The target was a metallophosphoesterase family protein from Betaproteobacteria, possibly a single domain of it. Its site was a largely nonpolar surface of strands and loops, with an accessible strand edge on one side and helices on the other.

Target sequence: MRIALISDIHGNLAALEAVAGDLRHRGVDQVVNLGDSVSGPLLPLETAQYIMAKGWWSLAGNHERQILNHGPERRSASDEYAHSQLTAKEFAWLQSLPPSISLTAEVFLCHGTPSSDTASGNSRGRRCQGRQP

The starting binder was a 123-residue nanobody: QVQLVESGGGLVQAGGSLRLSCAASGRTISDYTMAWFRQAPGKEREFVAAVKDSGLSAYADSVKGRFTISRDNAKNTVFLQMNSLKPEDTAVYYCAAGSPRVPLFLSEEFDYWGQGTQVTVSS

A model of the two together, with the target as the first chain:
């Protein structure tokens, strides 16, 4: 069984959809999302909805906790934007996310974080390749 | 339509082991995510372990390395092997079944539940 770990999506739905397509092409069986999924300037709501519809097991990162627990005076601009866009359904989902879990199956380390910073010096973005050396 | 019945609970000394079973009937569990939750007196129900139809398993950090979830689709049964038990593991343990897309930690999203089995770990 092949498992991909992704993280730090930050509401970038377009990059997430590209990563998901690449994972499907590679024959990845399961995806686990490590958090920091929605805090960002792009599409927090739509990104949350996409992850929820895929049924990917997900964790809360620092930004999920900050969105839920900080008042508006303490939230960063990206956290506040995400908070303003999410609905009760997505908040319930965020509240359900644990800060950590342990997997006993074979786990592949993955640079599945959506990123545009590799385009100039790289023929392709990073992909899940199995265990790291 | 799916009925779940837990068994195997009881009283055990700290450091001991128990194996919980969850026998399903009505439908095969082969297409379900199966999970164990637990609820201690005065606390909210908390996630313990889950196994997807694919075989992917996940565990709460508090039970990592001590508990193992497994499924036997031919016997329509899910197991929780609990080793190195601690007094903090004392709770009613519940078996649950939900779709493959159910959020792991939202107990409200699981469709079918057993009656629970008591596990008591004495110091």
């Amino acid at each position: 069984m092949r498992i991909a770990l992704i993280s730090d999506i930050h509401g970038n739905l377009a990059a997430l959809e590209a990563v998901a397509g690449d994972l499907r092409h590679r024959g990845v069986d399961q995806v686990v999302n490590l958090g920091d999924s929605v805090s960002g300037p792009l599409l927090p709501l739509e990104t949350a909805q996409y992850i929820m519809a895929k049924g990917w097991w997900s964790l809360a990162g620092n930004h999920e906790r900050q969105i839920l627990n900080h008042g508006p005076e303490r939230r960063s601009a990206s956290d506040e934007y995400a908070h303003s866009q999410l609905t009760a359904k997505e908040f319930a989902w965020l509240q359900s996310l644990p800060p950590s879990i342990s997997l006993t199956a074979e786990v592949f380390l993955c640079h599945g974080t959506p990123s545009s910073d590799t385009a100039s010096g790289n023929s392709r973005g990073r992909r899940c390749q199995g265990r790291q050396p | 339509q799916v009925q779940l019945v837990e068994s195997g609970g009881g009283l055990v000394q700290a450091g001991g082991s128990l194996r919980l079973s969850c026998a399903a009937s009505g439908r095969t569990i082969s297409d379900y995510t199966m999970a164990w939750f637990r609820q201690a007196p005065g606390k909210e129900r908390e996630f313990v372990a889950a196994v997807k139809d694919s075989g992917l398993s996940a565990y709460a950090d508090s039970v990592k390395g001590r508990f193992t979830i497994s499924r036997d689709n031919a016997k329509n049964t899910v197991f929780l092997q609990m080793n190195s038990l601690k007094p903090e593991d004392t709770a009613v343990y519940y078996c649950a079944a939900g779709s493959p897309r159910v959020p792991l930690f939202l107990s409200e999203e699981f469709d079918y539940w057993g009656q629970g089995t008591q596990v008591t770990v004495s110091s």

All structures and binding effects described here were computed, and none was measured. Residues are numbered sequentially along each chain rather than by an antibody scheme, and belong to the binder unless marked as the target's.

In the starting model, A50, K52, L56 and A58 of CDR2 gathered around target W57, while Y59 formed a backbone hydrogen bond with target S102. CDR3 reached target W93 through P103, and target S96, P98 and I101 through F105. Each mutant was made from, and compared with, the best design so far, the incumbent.

A50F+L56W was predicted to impair binding severely. Both original side chains had rested against target W57, with L56 also meeting target M1, I3 and Q30. The mutant had no reliable pose, but two larger rings plausibly overcrowded this part of CDR2.

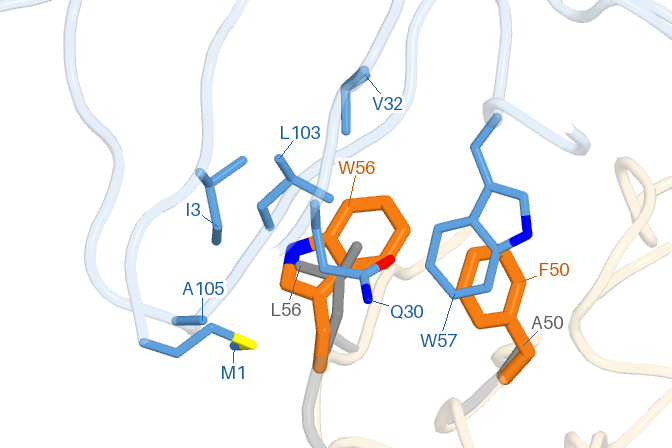
A50F+L56W on the earlier pose near target I3, Q30 and W57, with old side chains gray, new ones orange and target residues blue. Here and below, any dashes link polar atoms that lie close in one sampled model; some don't hold up in repeat predictions, and the text doesn't count them.

P103A was predicted to improve binding and was carried forward. The proline had contacted target W93, whereas the alanine lay against target G55 in a shifted pose. S57 gained a backbone hydrogen bond with target S102, and A58 and D61 reached target P98 and P99, respectively. Hydrogen bonds from S54 to target Q30 and D61 to target S100 were lost, as was the contact of L104 with target W57. Removing the rigid proline may have let both loops settle more favorably.

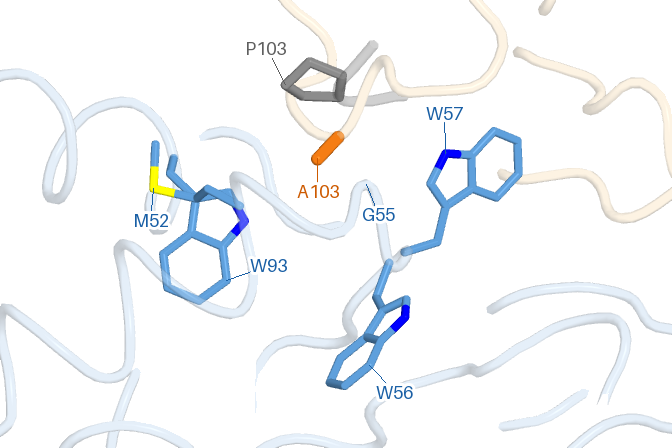
P103A beside target M52, G55 and W93.

For S57T+F105E, the prediction was greatly impaired binding, with no dependable pose. S57 had paired with the backbone of target S102, and F105 had covered target W57, S96 and P98. Burying a charge in place of that ring was probably costly, although the threonine may also have contributed.

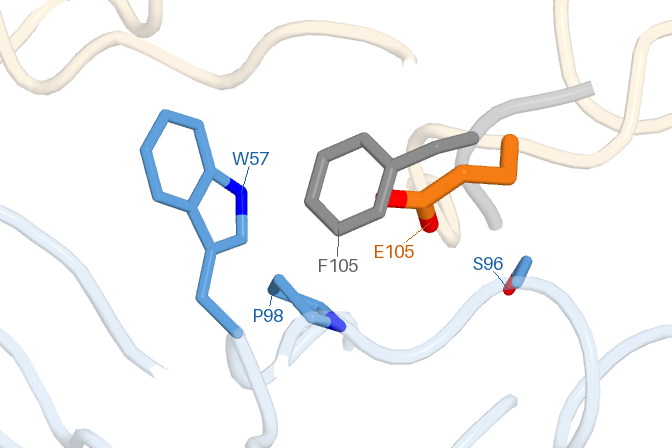
F105E beside target W57, S96 and P98.

S57P+L106T was also predicted to impair binding sharply, leaving the nanobody's placement uncertain. Proline lacks an amide hydrogen and restricts the backbone, which could have disrupted the pairing of position 57 with target S102. In CDR3, threonine offered less nonpolar surface where L106 had met target S96.

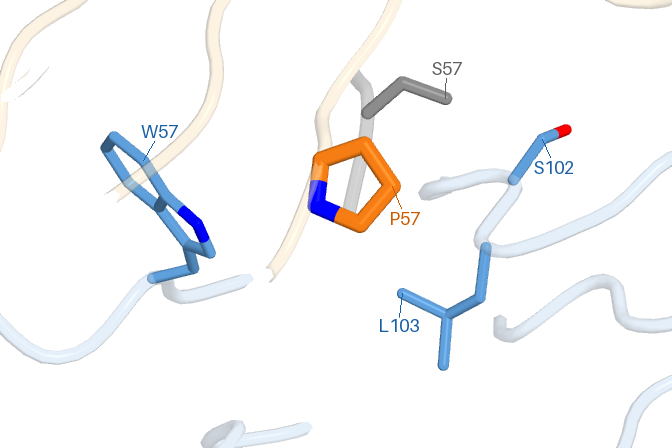
S57P near target W57, S102 and L103.

A50F alone was predicted to impair binding severely. No convincing complex emerged, suggesting that the space between the alanine and target W57 could not hold a phenyl ring. This substitution could therefore account for the earlier A50F+L56W result, leaving the effect of L56W unknown.

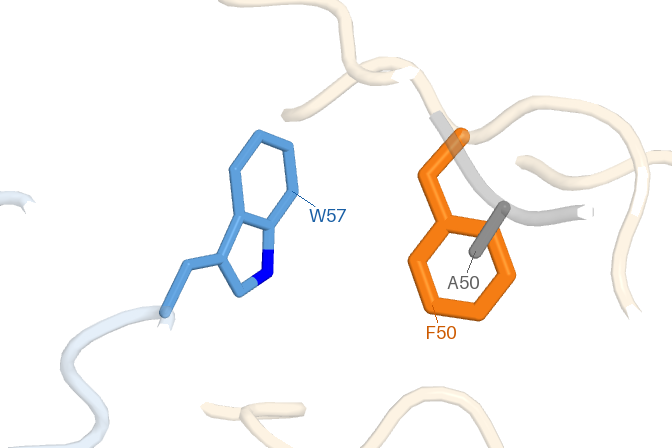
A50F next to target W57.

Predicted binding was heavily impaired by K52S+F105S, and the pose was unresolved. K52 had hydrogen-bonded to the backbone of target G55, and both K52 and F105 had lain against target W57. Two short serines presumably left much of that tryptophan uncovered.

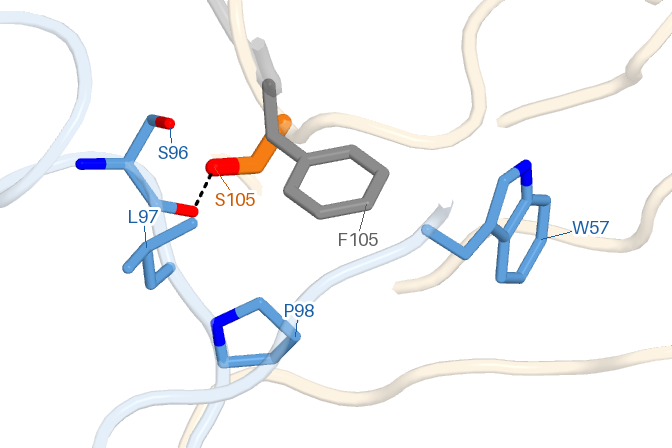
F105S near target W57, S96 and P98.

S57M+P100I was predicted to improve binding, and this mutant became the incumbent. M57 kept the backbone bond with target S102 and added packing against target S102 and T104, while A103 gained contact with target M52. In CDR3, I100 only grazed target G55, as the proline had. A flexible, nonpolar methionine lying along the strand offered a plausible explanation, but the two substitutions were not separated.

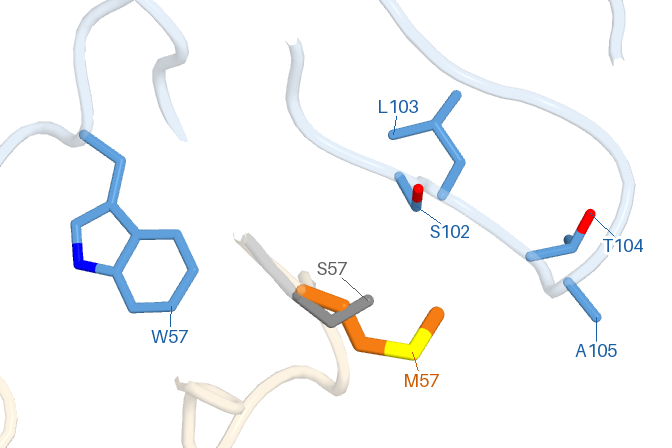
S57M alongside target S102, L103 and T104.

L104Y was predicted to impair binding. Tyrosine contacted the same helical residues as leucine, target M52 and W93, so the local contacts did not explain the decline. Elsewhere, framework K64 came close to target R126, possibly adding repulsion between positive charges.

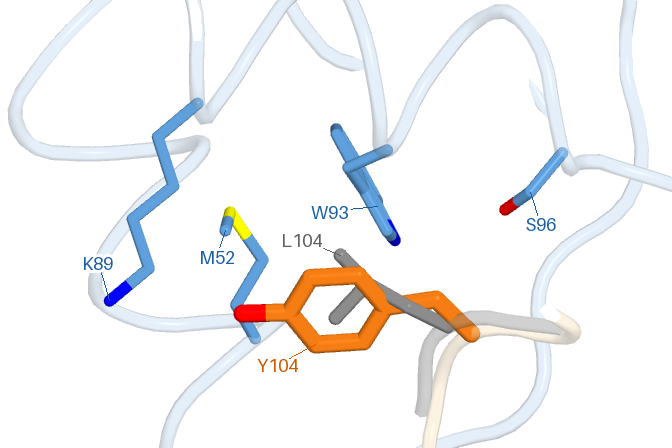
L104Y among target M52, K89 and W93.

With G55L+L56F, binding was predicted to be far weaker, and no pose could be trusted. Binder G55 had only brushed target S102 and L103, while L56 had fitted against target W57, I101 and L103. Either lost glycine flexibility or added bulk could have disturbed CDR2.

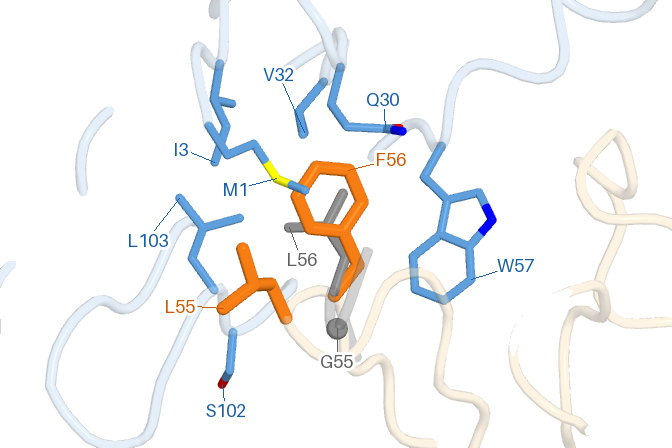
G55L+L56F near target W57, S102 and L103.

K52W+S54Y likewise brought a large predicted impairment and no credible pose. K52 had hydrogen-bonded to target Q30 and the target G55 backbone while leaning on target W57, and S54 had touched target Q30. Bulky aromatics probably could not reproduce this close, partly polar arrangement.

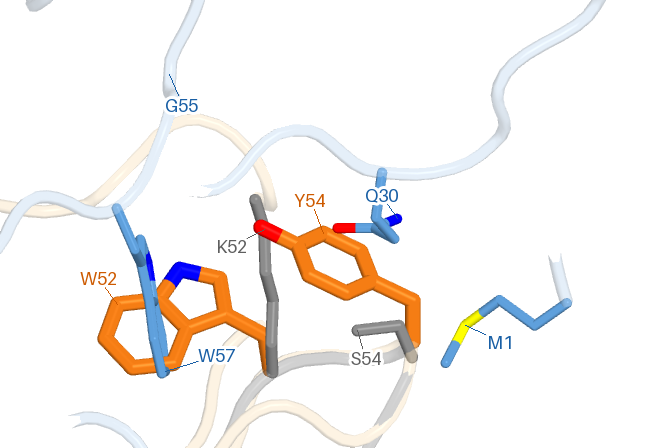
K52W+S54Y on the earlier pose near target Q30, G55 and W57.

M57S+A103P, which restored two starting residues, was predicted to impair binding greatly. Position 57 lost its backbone bond and packing at the target strand, and position 103 exchanged target M52 and G55 for a glancing contact with target W93. Y59 again paired with target S102, while A58 and D61 lost their contacts with target P98 and P99. This drift toward the starting arrangement suggested that I100, which remained, could not sustain the gains alone.

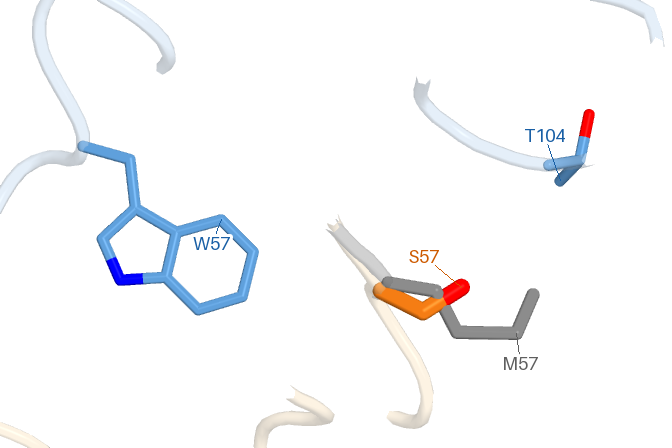
M57S near target W57 and T104, with the old binder laid onto the new pose.

Y59V+R101F left predicted binding essentially unchanged and was not retained. Position 59 skimmed target P98 and P99 with either side chain. F101 lost the arginine's hydrogen bond to the target A53 backbone and made only faint contacts, while L56 gained target V32. Both substituted positions appeared peripheral, although offsetting effects remained possible.

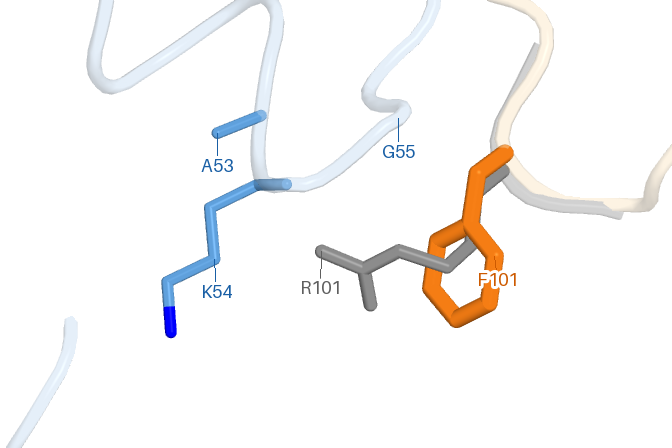
R101F beside target A53, K54 and G55.

Y59V+F105D was predicted to impair binding severely and gave no reliable complex. Because Y59V had been tolerated in the preceding mutant, the aspartate was the likelier cause. A short, charged side chain would poorly replace a ring seated on target W57 and P98.

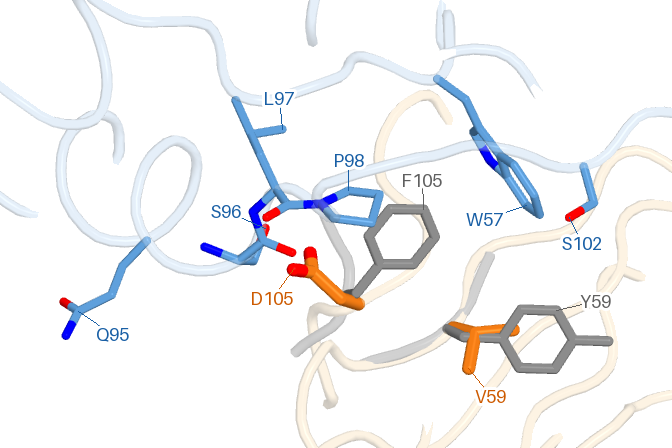
Y59V+F105D on the earlier pose near target W57, P98 and S102.

L104N impaired predicted binding. Asparagine kept the contact with target W93 but lost that with target M52. Together with L104Y, this suggested that the patch suited a medium-sized aliphatic side chain better than a polar or larger aromatic one.

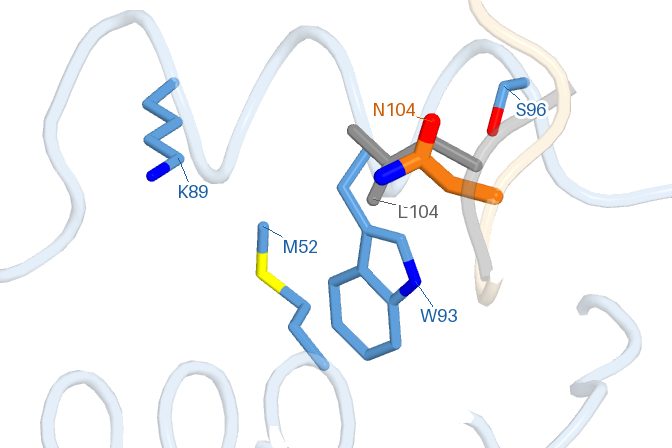
L104N among target M52, K89 and W93.

V102Q+L106I was predicted to improve binding, and both substitutions were kept. Q102 preserved the valine's backbone hydrogen bond to target W57 and added a second bond to that residue, consistent with its polar amide. I106 retained only slight contact with target S96, where leucine had packed against target A92 and S96. L104 meanwhile traded target M52 for target A92. The extra hydrogen bond may have driven the gain, but neither substitution was tested alone.

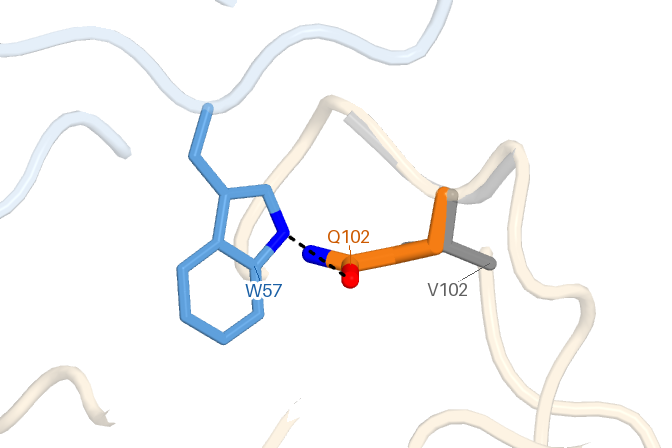
V102Q next to target W57.

A large impairment of binding was predicted for K52Y+L56E, whose pose was uncertain. K52 had bonded to the target G55 backbone, and L56 had nestled among target Q30, W57, I101 and L103. Tyrosine may have disrupted the former contact, while glutamate would have brought charge into mostly hydrophobic surroundings.

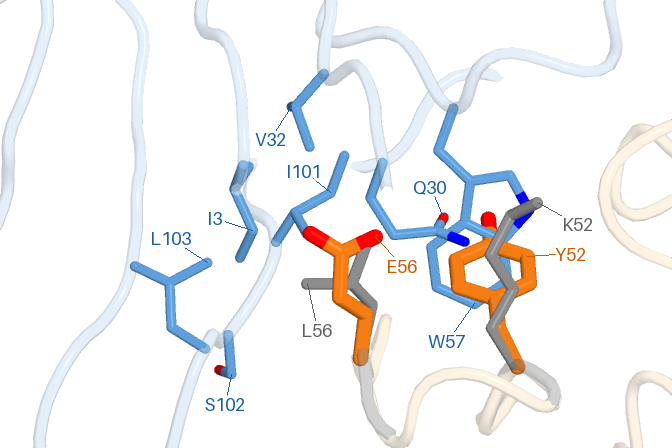
K52Y+L56E on the earlier pose near target Q30, W57, I101 and L103.

A58L+F105V was predicted to impair binding strongly, again without a dependable pose. A58 and F105 had both contacted target W57 and P98. Leucine may have crowded this surface, or valine underfilled it, so nonpolar character alone seemed insufficient.

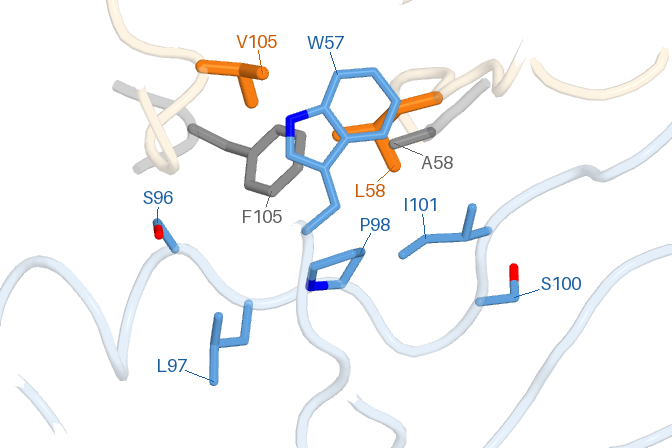
A58L+F105V near target W57, S96 and P98.

The best design overall carried S57M+P100I+V102Q+P103A+L106I: QVQLVESGGGLVQAGGSLRLSCAASGRTISDYTMAWFRQAPGKEREFVAAVKDSGLMAYADSVKGRFTISRDNAKNTVFLQMNSLKPEDTAVYYCAAGSIRQALFISEEFDYWGQGTQVTVSS

It was predicted to bind far better than the starting nanobody, with moderate confidence in the modelled interface.

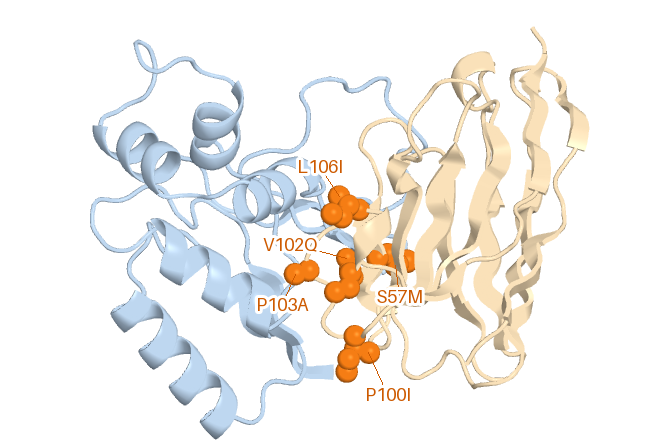
The final complex, with the target pale blue, the binder pale orange and side chains that differ from the start as orange spheres.

The predictions favored a binder that closely surrounded target W57, with small alanines at 50 and 58, lysine at 52 reaching the target G55 backbone, leucine at 56 and an aromatic ring at 105. Around this core, they favored alanine over proline at 103 and leucine at 104 against target W93. Methionine at 57, paired with the target strand, and glutamine at 102, hydrogen-bonded to target W57, were also favored, although each arrived with a second substitution. The changes to avoid were a large ring at 50, tyrosine or asparagine at 104 and, on the evidence of double mutants, added bulk at 52, 54, 55, 56 or 58, proline at 57, acidic residues at 56 or 105, and a smaller side chain at 105.